# Side-chain changes in a nanobody designed against PemK

The starting design is a 116-residue nanobody modelled against PemK, a bacterial growth inhibitor. All structures and binding effects here are calculated, with none measured in a lab.

Target sequence: MVKPVAGEIVVIPFPRTDSGKRRPALVIADLPGEDLILCQITSRAHSDAFSVPLTSSDFERGQLPQPGFIRPQRLFSVEQHVILHSVGKVTTEKFDEVFKRVRELFVD

Starting nanobody: QLQLVESGGGLVQAGGSMRLSCAASGTGYPVAMGWHRQAPGKQRELVAKIVLYAHEYDDSVKGRFTISRDNTKNTVYLQMNSLKVEDTAVYYCAAFPVSDWKKHYWGQGTQVTVSS

Predicted structure:
């Protein structure tokens, strides 16, 4: 698998459980070597100020089975080999919206 | 837990240039790194920060200061050009690990003194 790039949506084992449950995540950044920074995607709405809706119109290519929410406050890193596969890529506009929320987490 | 080491401060004449460095070591990738400064009798204020690819600057330093980052070394730099006496302050490096975005880690600070 080619290393995913920022804006791609990938499937990972979550939350690193033995049950093999799979969850989508948005690639926020590819780091040197094998590392990626991801953020969680969930189908559940949250009352926090950072979550970003993800709908079918937000995909440049691919799709998810159902719309959801991107959670910029739920950042984590993985090595590339943990990723099961890619399911698509969000539009530049949606990625920029999400990235703005990521930047806002780091306010003094 | 991150540890931050600043270097590069000192005395410089107004109009001059100076480069600060801050190396992060420890556990976790620092998603954001930046510089704050505190002048005598004033509160600490943001100067510049970098969040992954994005660069942000306080208006007072735009066009004169440049923040950059070497992701292979987890090191952030602040290039300060056209320095003014009002830039005199202790400059502090700050960083945020990916695992705890609510936590700041701070360096011990480096003095920058701009003489007229």
């Amino acid at each position: 698998m080619v290393k995913p790039v920022a804006g791609e949506i990938v499937v990972i084992p979550f939350p690193r459980t033995d049950s093999g449950k799979r969850r989508p995540a948005l690639v926020i950044a590819d780091l040197p070597g094998e590392d990626l920074i991801l953020c969680q995607i969930t189908s559940r709405a949250h009352s926090d100020a950072f979550s970003v809706p993800l709908t079918s119109s937000d995909f440049e290519r691919g799709q998810l089975p159902q719309p959801g929410f991107i959670r910029p406050q739920r950042l984590f890193s993985v090595e590339q080999h943990v990723i099961l596969h890619s399911v698509g890529k969000v539009t530049t506009e949606k990625f920029d919206e999400v990235f703005k929320r990521v930047r806002e987490l780091f306010v003094d | 837990q991150l540890q931050l080491v600043e270097s590069g401060g000192g005395l410089v004449q107004a109009g001059g240039s100076m480069r600060l460095s801050c190396a992060a070591s420890g556990t976790g990738y620092p998603v954001a790194m930046g510089w704050h400064r505190q002048a005598p009798g004033k509160q600490r204020e943001l100067v510049a920060k970098i969040v992954l690819y994005a660069h942000e600057y306080d208006d007072s330093v735009k066009g004169r200061f440049t923040i950059s980052r070497d992701n292979t070394k987890n090191t952030v730099y602040l290039q300060m050009n056209s320095l003014k006496v009002e830039d005199t302050a202790v400059y502090y490096c700050a960083a945020f690990p990916v695992s705890d975005w609510k936590k700041h880690y701070w360096g011990q600070g480096t003095q920058v003194t701009v003489s007229s």

Numbering runs sequentially along each chain, without an antibody scheme. All three binding loops meet at the target's Phe106: Val31 and Ala32 from CDR1, Lys49 and Val51 from CDR2, and Phe96 and Trp101 from CDR3. CDR2 also lies against the target helix carrying Phe99 and Arg103, while CDR3 reaches the target's Leu75, Phe76 and acidic Asp108.

Each step starts from the best design so far, and a mutation is carried forward only if it improves on that design.

## Step 1: A32I

Q: Ala32 in CDR1 rests against the target's Phe106. What happens with isoleucine?

A: The variant is predicted to bind worse. It has no reliable pose, so contacts cannot explain the loss.

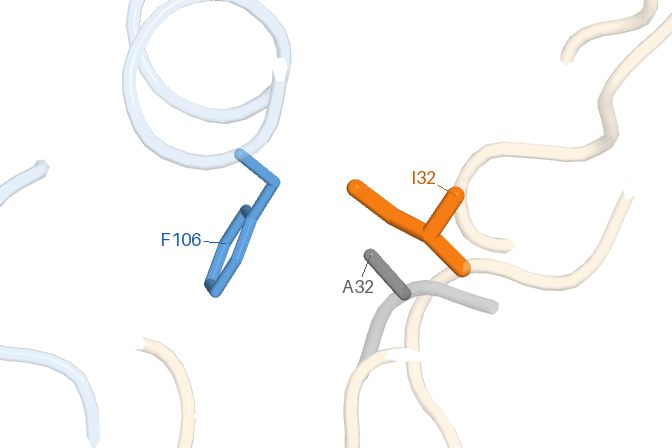
A32I beside target Phe106, with the old side chain gray, the new one orange and the target blue. Only one of the repeated predictions is pictured each time, with dashes for its possible hydrogen bonds; a bond that most other predictions lack is treated as absent in the text.

## Step 2: Y53W

Q: Tyr53 in CDR2 touches the target's Ala29 and Phe99. How does tryptophan compare?

A: The two are about level by the score, so tyrosine stays. Tryptophan keeps both contacts and reaches the target's Phe95, apparently to little benefit.

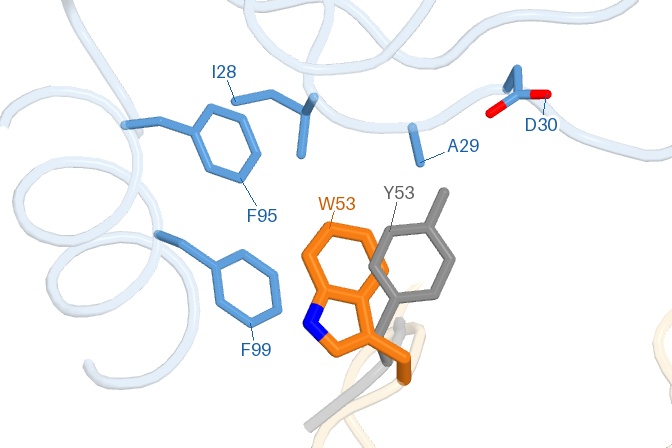
Y53W with target Ala29, Phe95 and Phe99.

## Step 3: V51D

Q: Val51 in CDR2 sits against the target's Arg103 and Phe106. What does aspartate do there?

A: The mutation is computed to be strongly unfavorable, and no dependable pose emerges. Despite the nearby arginine, burying a charge against Phe106 is probably costly.

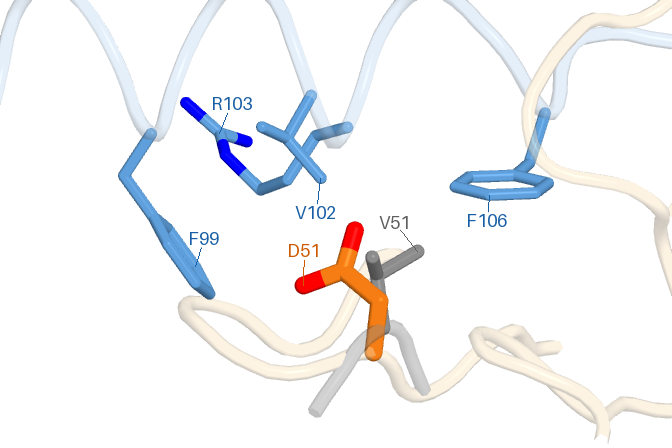
V51D laid onto the earlier pose, with target Arg103 and Phe106.

## Step 4: V51E

Q: What if Val51, against the same target pair, becomes the longer glutamate?

A: This variant is predicted to bind far worse and cannot be placed with confidence. Extra reach does not seem to make up for putting an acid in a nonpolar contact.

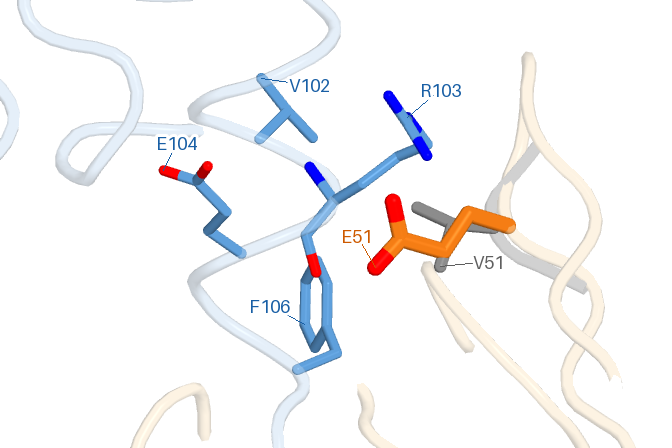
V51E laid onto the earlier pose, near target Arg103, Glu104 and Phe106.

## Step 5: V98Y

Q: Val98 in CDR3 lies on the target's strand residues Leu75 and Phe76. How does tyrosine fare?

A: It is inferior by the score. Its placement is uncertain, but the ring may be too bulky for a spot that suits compact valine.

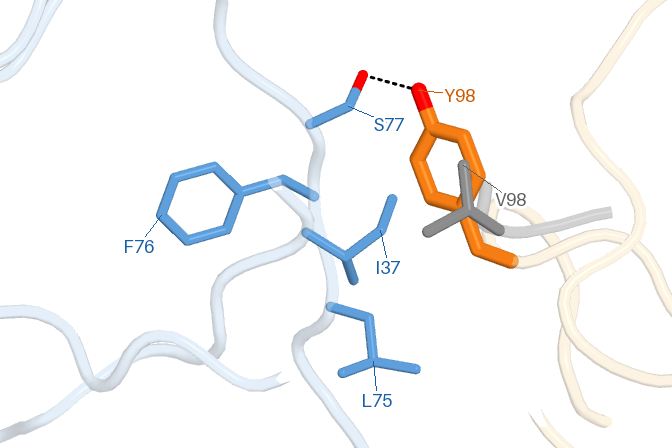
V98Y with target Ile37, Leu75 and Phe76.

## Step 6: V31F

Q: Val31 in CDR1 touches the target's Phe106. What comes of making it a phenylalanine?

A: The change is computed to be unfavorable. No trustworthy pose results, perhaps because another ring crowds the residues gathered around Phe106.

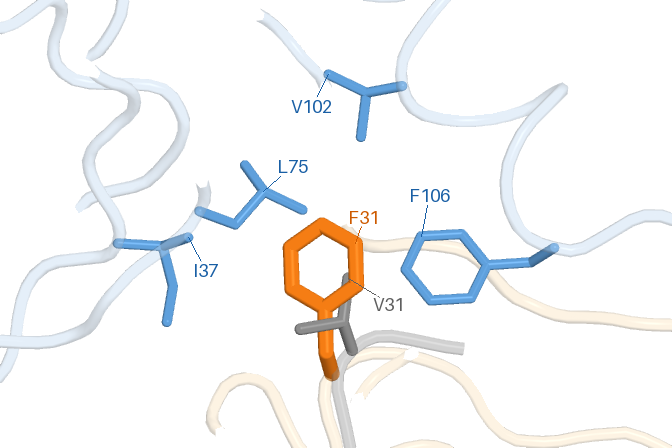
V31F among target Ile37, Leu75, Val102 and Phe106.

## Step 7: Y29M

Q: Tyr29 in CDR1 leans on the target's Leu31. How does methionine do in its place?

A: The design is predicted to bind worse, and its pose is unresolved. A flexible chain may cover this strand less well than a flat, rigid ring.

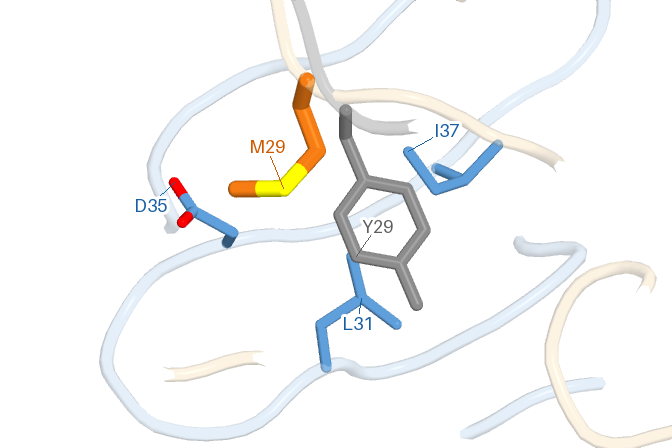
Y29M with target Leu31, Asp35 and Ile37.

## Step 8: A32L

Q: Back at the binder's Ala32, beside the target's Phe106, what does leucine do?

A: Leucine is inferior by the score and, like isoleucine, gives no reliable pose. Branched hydrocarbon bulk seems a poor match for this position.

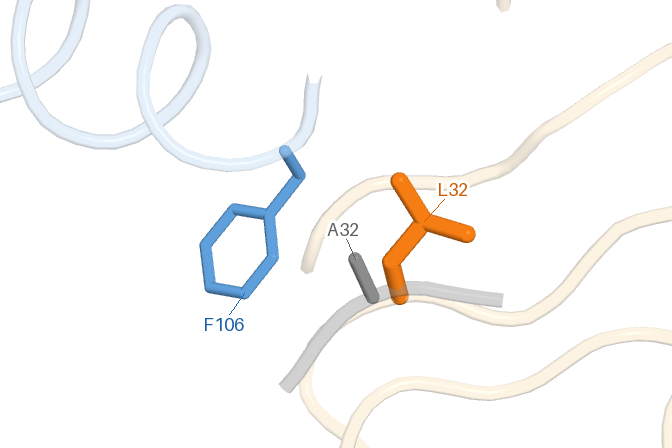
A32L next to target Phe106.

## Step 9: H104R

Q: His104 in CDR3 contacts the target's Asp108. What is the effect of arginine?

A: The mutation is computed to be favorable and is carried forward. Arg104 keeps the contact and adds a salt bridge to Asp108. Histidine is mostly uncharged at neutral pH, so a longer, reliably positive side chain is likely a better partner for the acid.

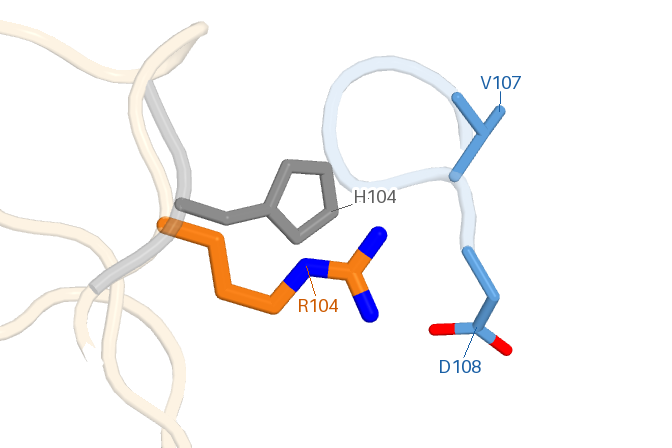
H104R with target Val107 and Asp108.

## Step 10: K49E

Q: Lys49 in CDR2 hydrogen-bonds to the backbone of the target's Phe106. What follows when glutamate reverses its charge?

A: The variant is predicted to bind worse. Glu49 only grazes Phe106, and the binder's Arg104 loses its packing against target Asp108, although the binder's Val98 gains contact with target Ile37. Glutamate cannot donate the lost hydrogen bond and probably repels Asp108.

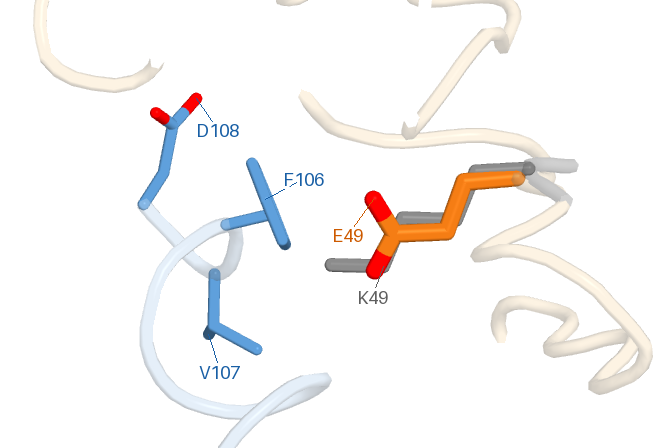
K49E near target Phe106, Val107 and Asp108.

## Step 11: A32Y

Q: The binder's Ala32 still touches only Phe106 on the target. How does tyrosine fare there?

A: It is superior by the score and joins the best design so far. Tyr32 lies against Phe106 and hydrogen-bonds to the target's Asp108. The binder's Lys49 trades its backbone hydrogen bond for packing and a salt bridge with Asp108, and its Val98 picks up target Ile37. Unlike isoleucine or leucine, tyrosine offers a flat ring with a polar tip, which plausibly suits an aromatic and an acidic neighbor at once.

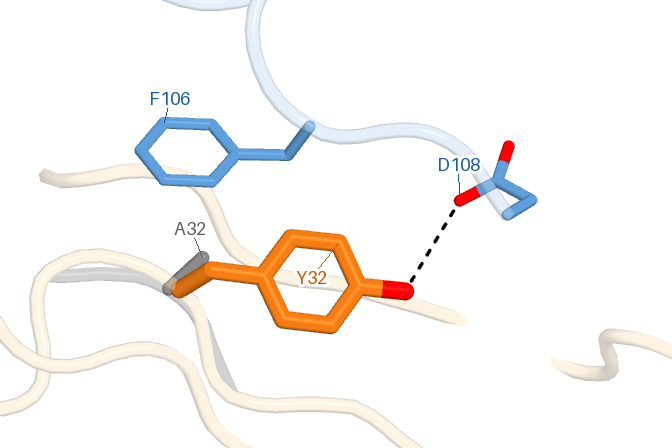
A32Y with target Phe106 and Asp108.

## Step 12: Y32M

Q: Tyr32 now links the binder to the target's Phe106 and Asp108. What happens with methionine?

A: The swap is computed to be unfavorable. Met32 keeps the Phe106 contact but makes no hydrogen bond to Asp108, and the binder's Lys49 leaves Asp108 for the Phe106 backbone. This suggests that tyrosine helps organize the polar contacts around the acid.

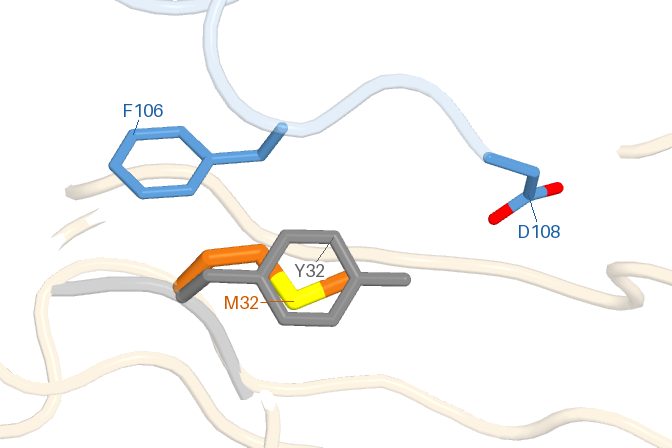
Y32M beside target Phe106 and Asp108.

## Step 13: R104T

Q: In the best design so far, Arg104 touches the target's Asp108 and hydrogen-bonds to the target backbone at Val107 and Asp108. How does threonine compare?

A: It is predicted to bind far worse, with no convincing pose. Short and neutral, threonine presumably can neither reach those backbone groups nor complement the acid.

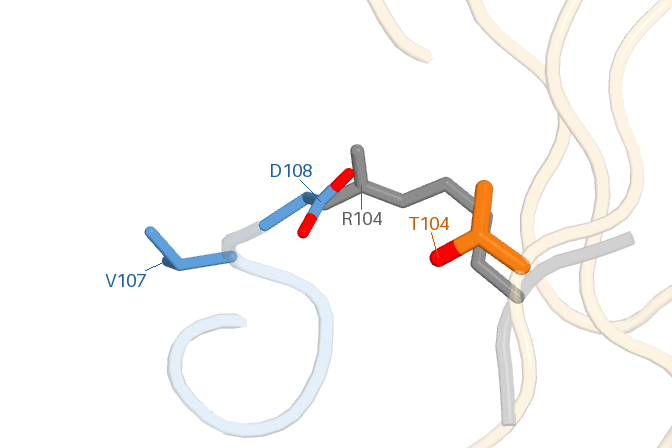
R104T with target Val107 and Asp108.

## Step 14: V51Y

Q: The binder's Val51 remains against the target's Arg103 and Phe106. What does tyrosine do here?

A: The variant is far inferior by the score, and its placement is uncertain. With two acids and a large ring all faring badly, the site appears to need something both small and nonpolar.

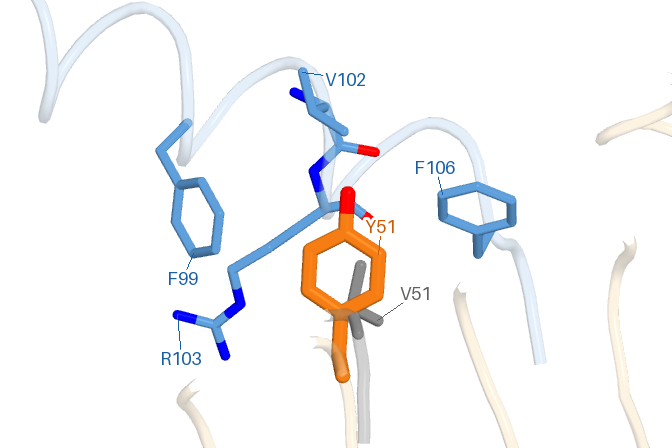
V51Y laid onto the earlier pose, with target Phe99, Arg103 and Phe106.

## Step 15: W101L

Q: Trp101 in CDR3 touches the target's Gln73, Leu105 and Phe106, and hydrogen-bonds to the Gln73 backbone. What if it becomes leucine?

A: The design is predicted to bind better, so Leu101 is kept. It retains the packing with Gln73 and Phe106 and meets target Leu75 in place of Leu105. The hydrogen bond goes, as does the contact between binder Val98 and target Ile37. Leucine may fit more comfortably between Leu75 and Phe106, but the contacts alone do not explain the gain.

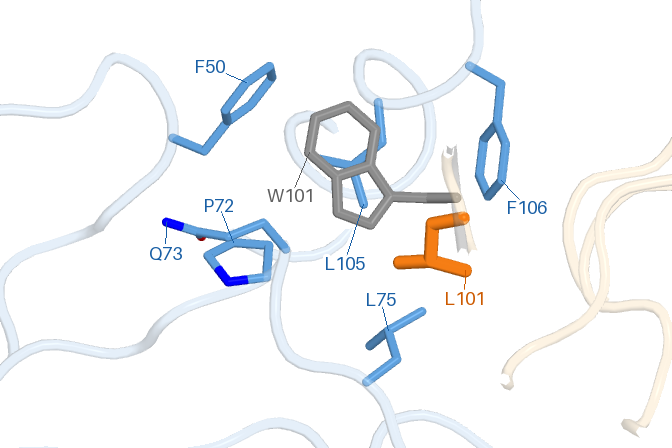
W101L among target Gln73, Leu75, Leu105 and Phe106.

## Step 16: V31T

Q: The binder's Val31 rests on the target's Phe106. What is the effect of threonine, which has nearly the same shape?

A: The mutation is computed to be strongly unfavorable. Thr31 hardly reaches Phe106, and the binder's Leu46, Leu52 and Leu101 lose contact with target Asp108, Ala29 and Gln73, respectively. A hydroxyl in place of a methyl likely disturbs a snug hydrophobic fit, with effects across the interface.

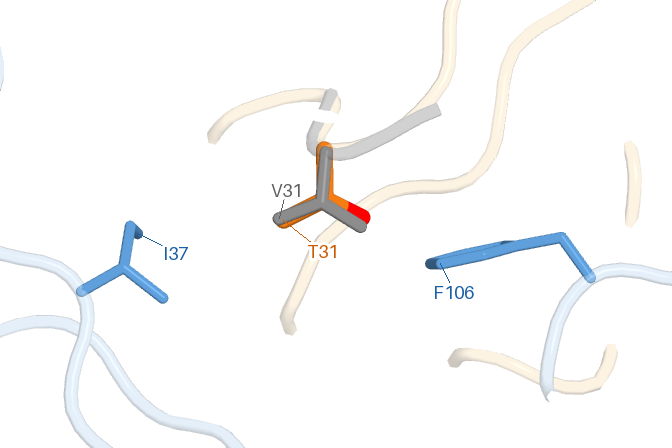
V31T with target Ile37 and Phe106.

## Step 17: Y32L

Q: The binder's Tyr32 lies on target Phe106 and hydrogen-bonds to target Asp108. How does leucine do in this setting?

A: The variant is predicted to bind far worse. Leu32 still touches Phe106 but cannot bond to Asp108. On the binder, Lys49 loses its packing with Asp108, Arg104 loses its bond to that residue's backbone, and Leu101 parts from target Gln73. Again, nonpolar contact alone seems unable to replace tyrosine.

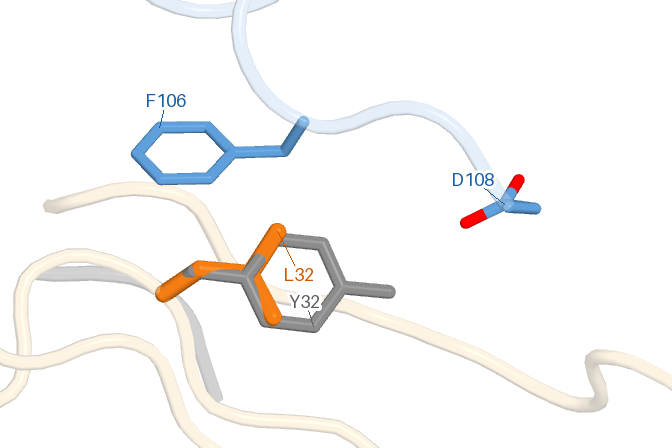
Y32L next to target Phe106 and Asp108.

## Step 18: F96V

Q: Phe96 in CDR3 also presses on the target's Phe106. What comes of changing it to valine?

A: Valine is superior by the score and is carried forward. Val96 keeps the Phe106 contact while its binder neighbors adjust: Tyr32 now packs against target Asp108, Arg104 forms a salt bridge with it, and Lys49 regains the Phe106 backbone bond. In exchange, Asp108 loses its packing with Lys49 and its backbone bond to Arg104, and binder Glu56 loses its salt bridge to target Arg103. The smaller side chain may let the target loop settle more easily.

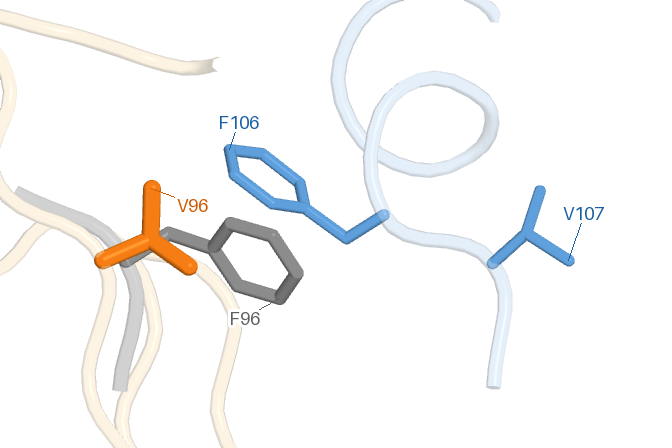
F96V with target Phe106 and Val107.

## Step 19: A54S

Q: Ala54 in CDR2 touches Phe99 and Arg103 on the target helix. How does serine compare?

A: The change is computed to be roughly neutral, and alanine stays. Ser54 touches the same residues, so its hydroxyl appears to add little and cost little.

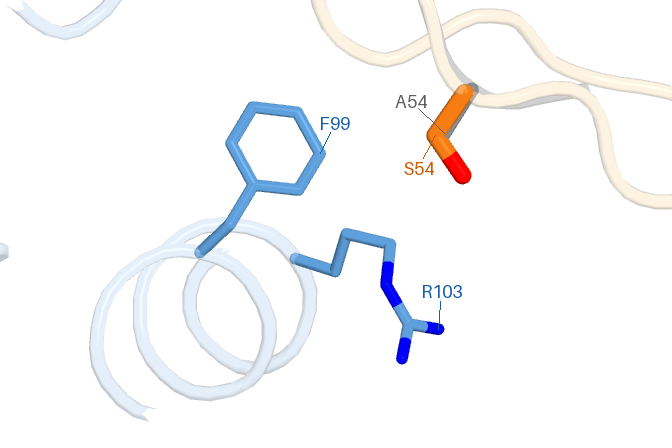
A54S beside target Phe99 and Arg103.

## The final design: A32Y, F96V, W101L and H104R

The best design overall comes from step 18 and carries these four mutations. It is predicted to bind far better than the start, and its interface is modelled with confidence.

Final nanobody: QLQLVESGGGLVQAGGSMRLSCAASGTGYPVYMGWHRQAPGKQRELVAKIVLYAHEYDDSVKGRFTISRDNTKNTVYLQMNSLKVEDTAVYYCAAVPVSDLKKRYWGQGTQVTVSS

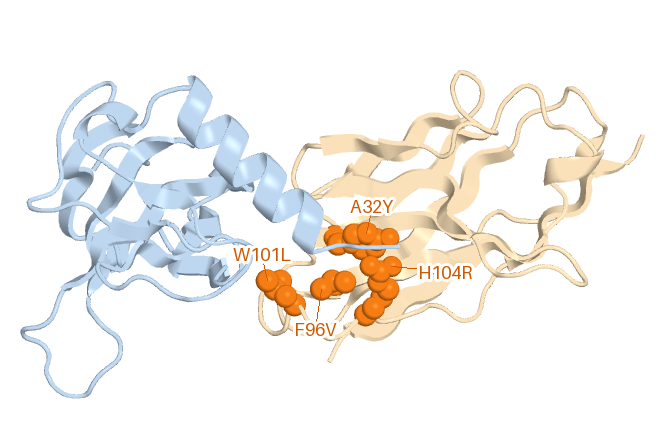
The final complex, with the target pale blue, the binder pale orange and the side chains from A32Y, F96V, W101L and H104R as orange spheres.

## What PemK wants from a binder

The predictions favor a close-fitting, nonpolar surround for the target's Phe106, with valine at binder positions 31, 51 and 96 and leucine at 101. At all four, an aliphatic side chain outranks the aromatic one it is compared with. Positions 31 and 51 look especially sensitive: avoid threonine or phenylalanine at 31, and acids or tyrosine at 51.

Around the target's Asp108 and the neighboring backbone, the predictions favor positive charges and hydrogen-bond donors, supplied by the binder's Lys49, Arg104 and Tyr32. That tyrosine serves both Phe106 and Asp108, and no nonpolar alternative tried matches it. An acid at 49 or a short, neutral threonine at 104 is expected to weaken binding.

Farther out, the models prefer to keep binder Tyr29 on target Leu31, and compact binder Val98 on target Leu75 and Phe76. Binder positions 53 and 54 accept the conservative changes tried, with little predicted effect.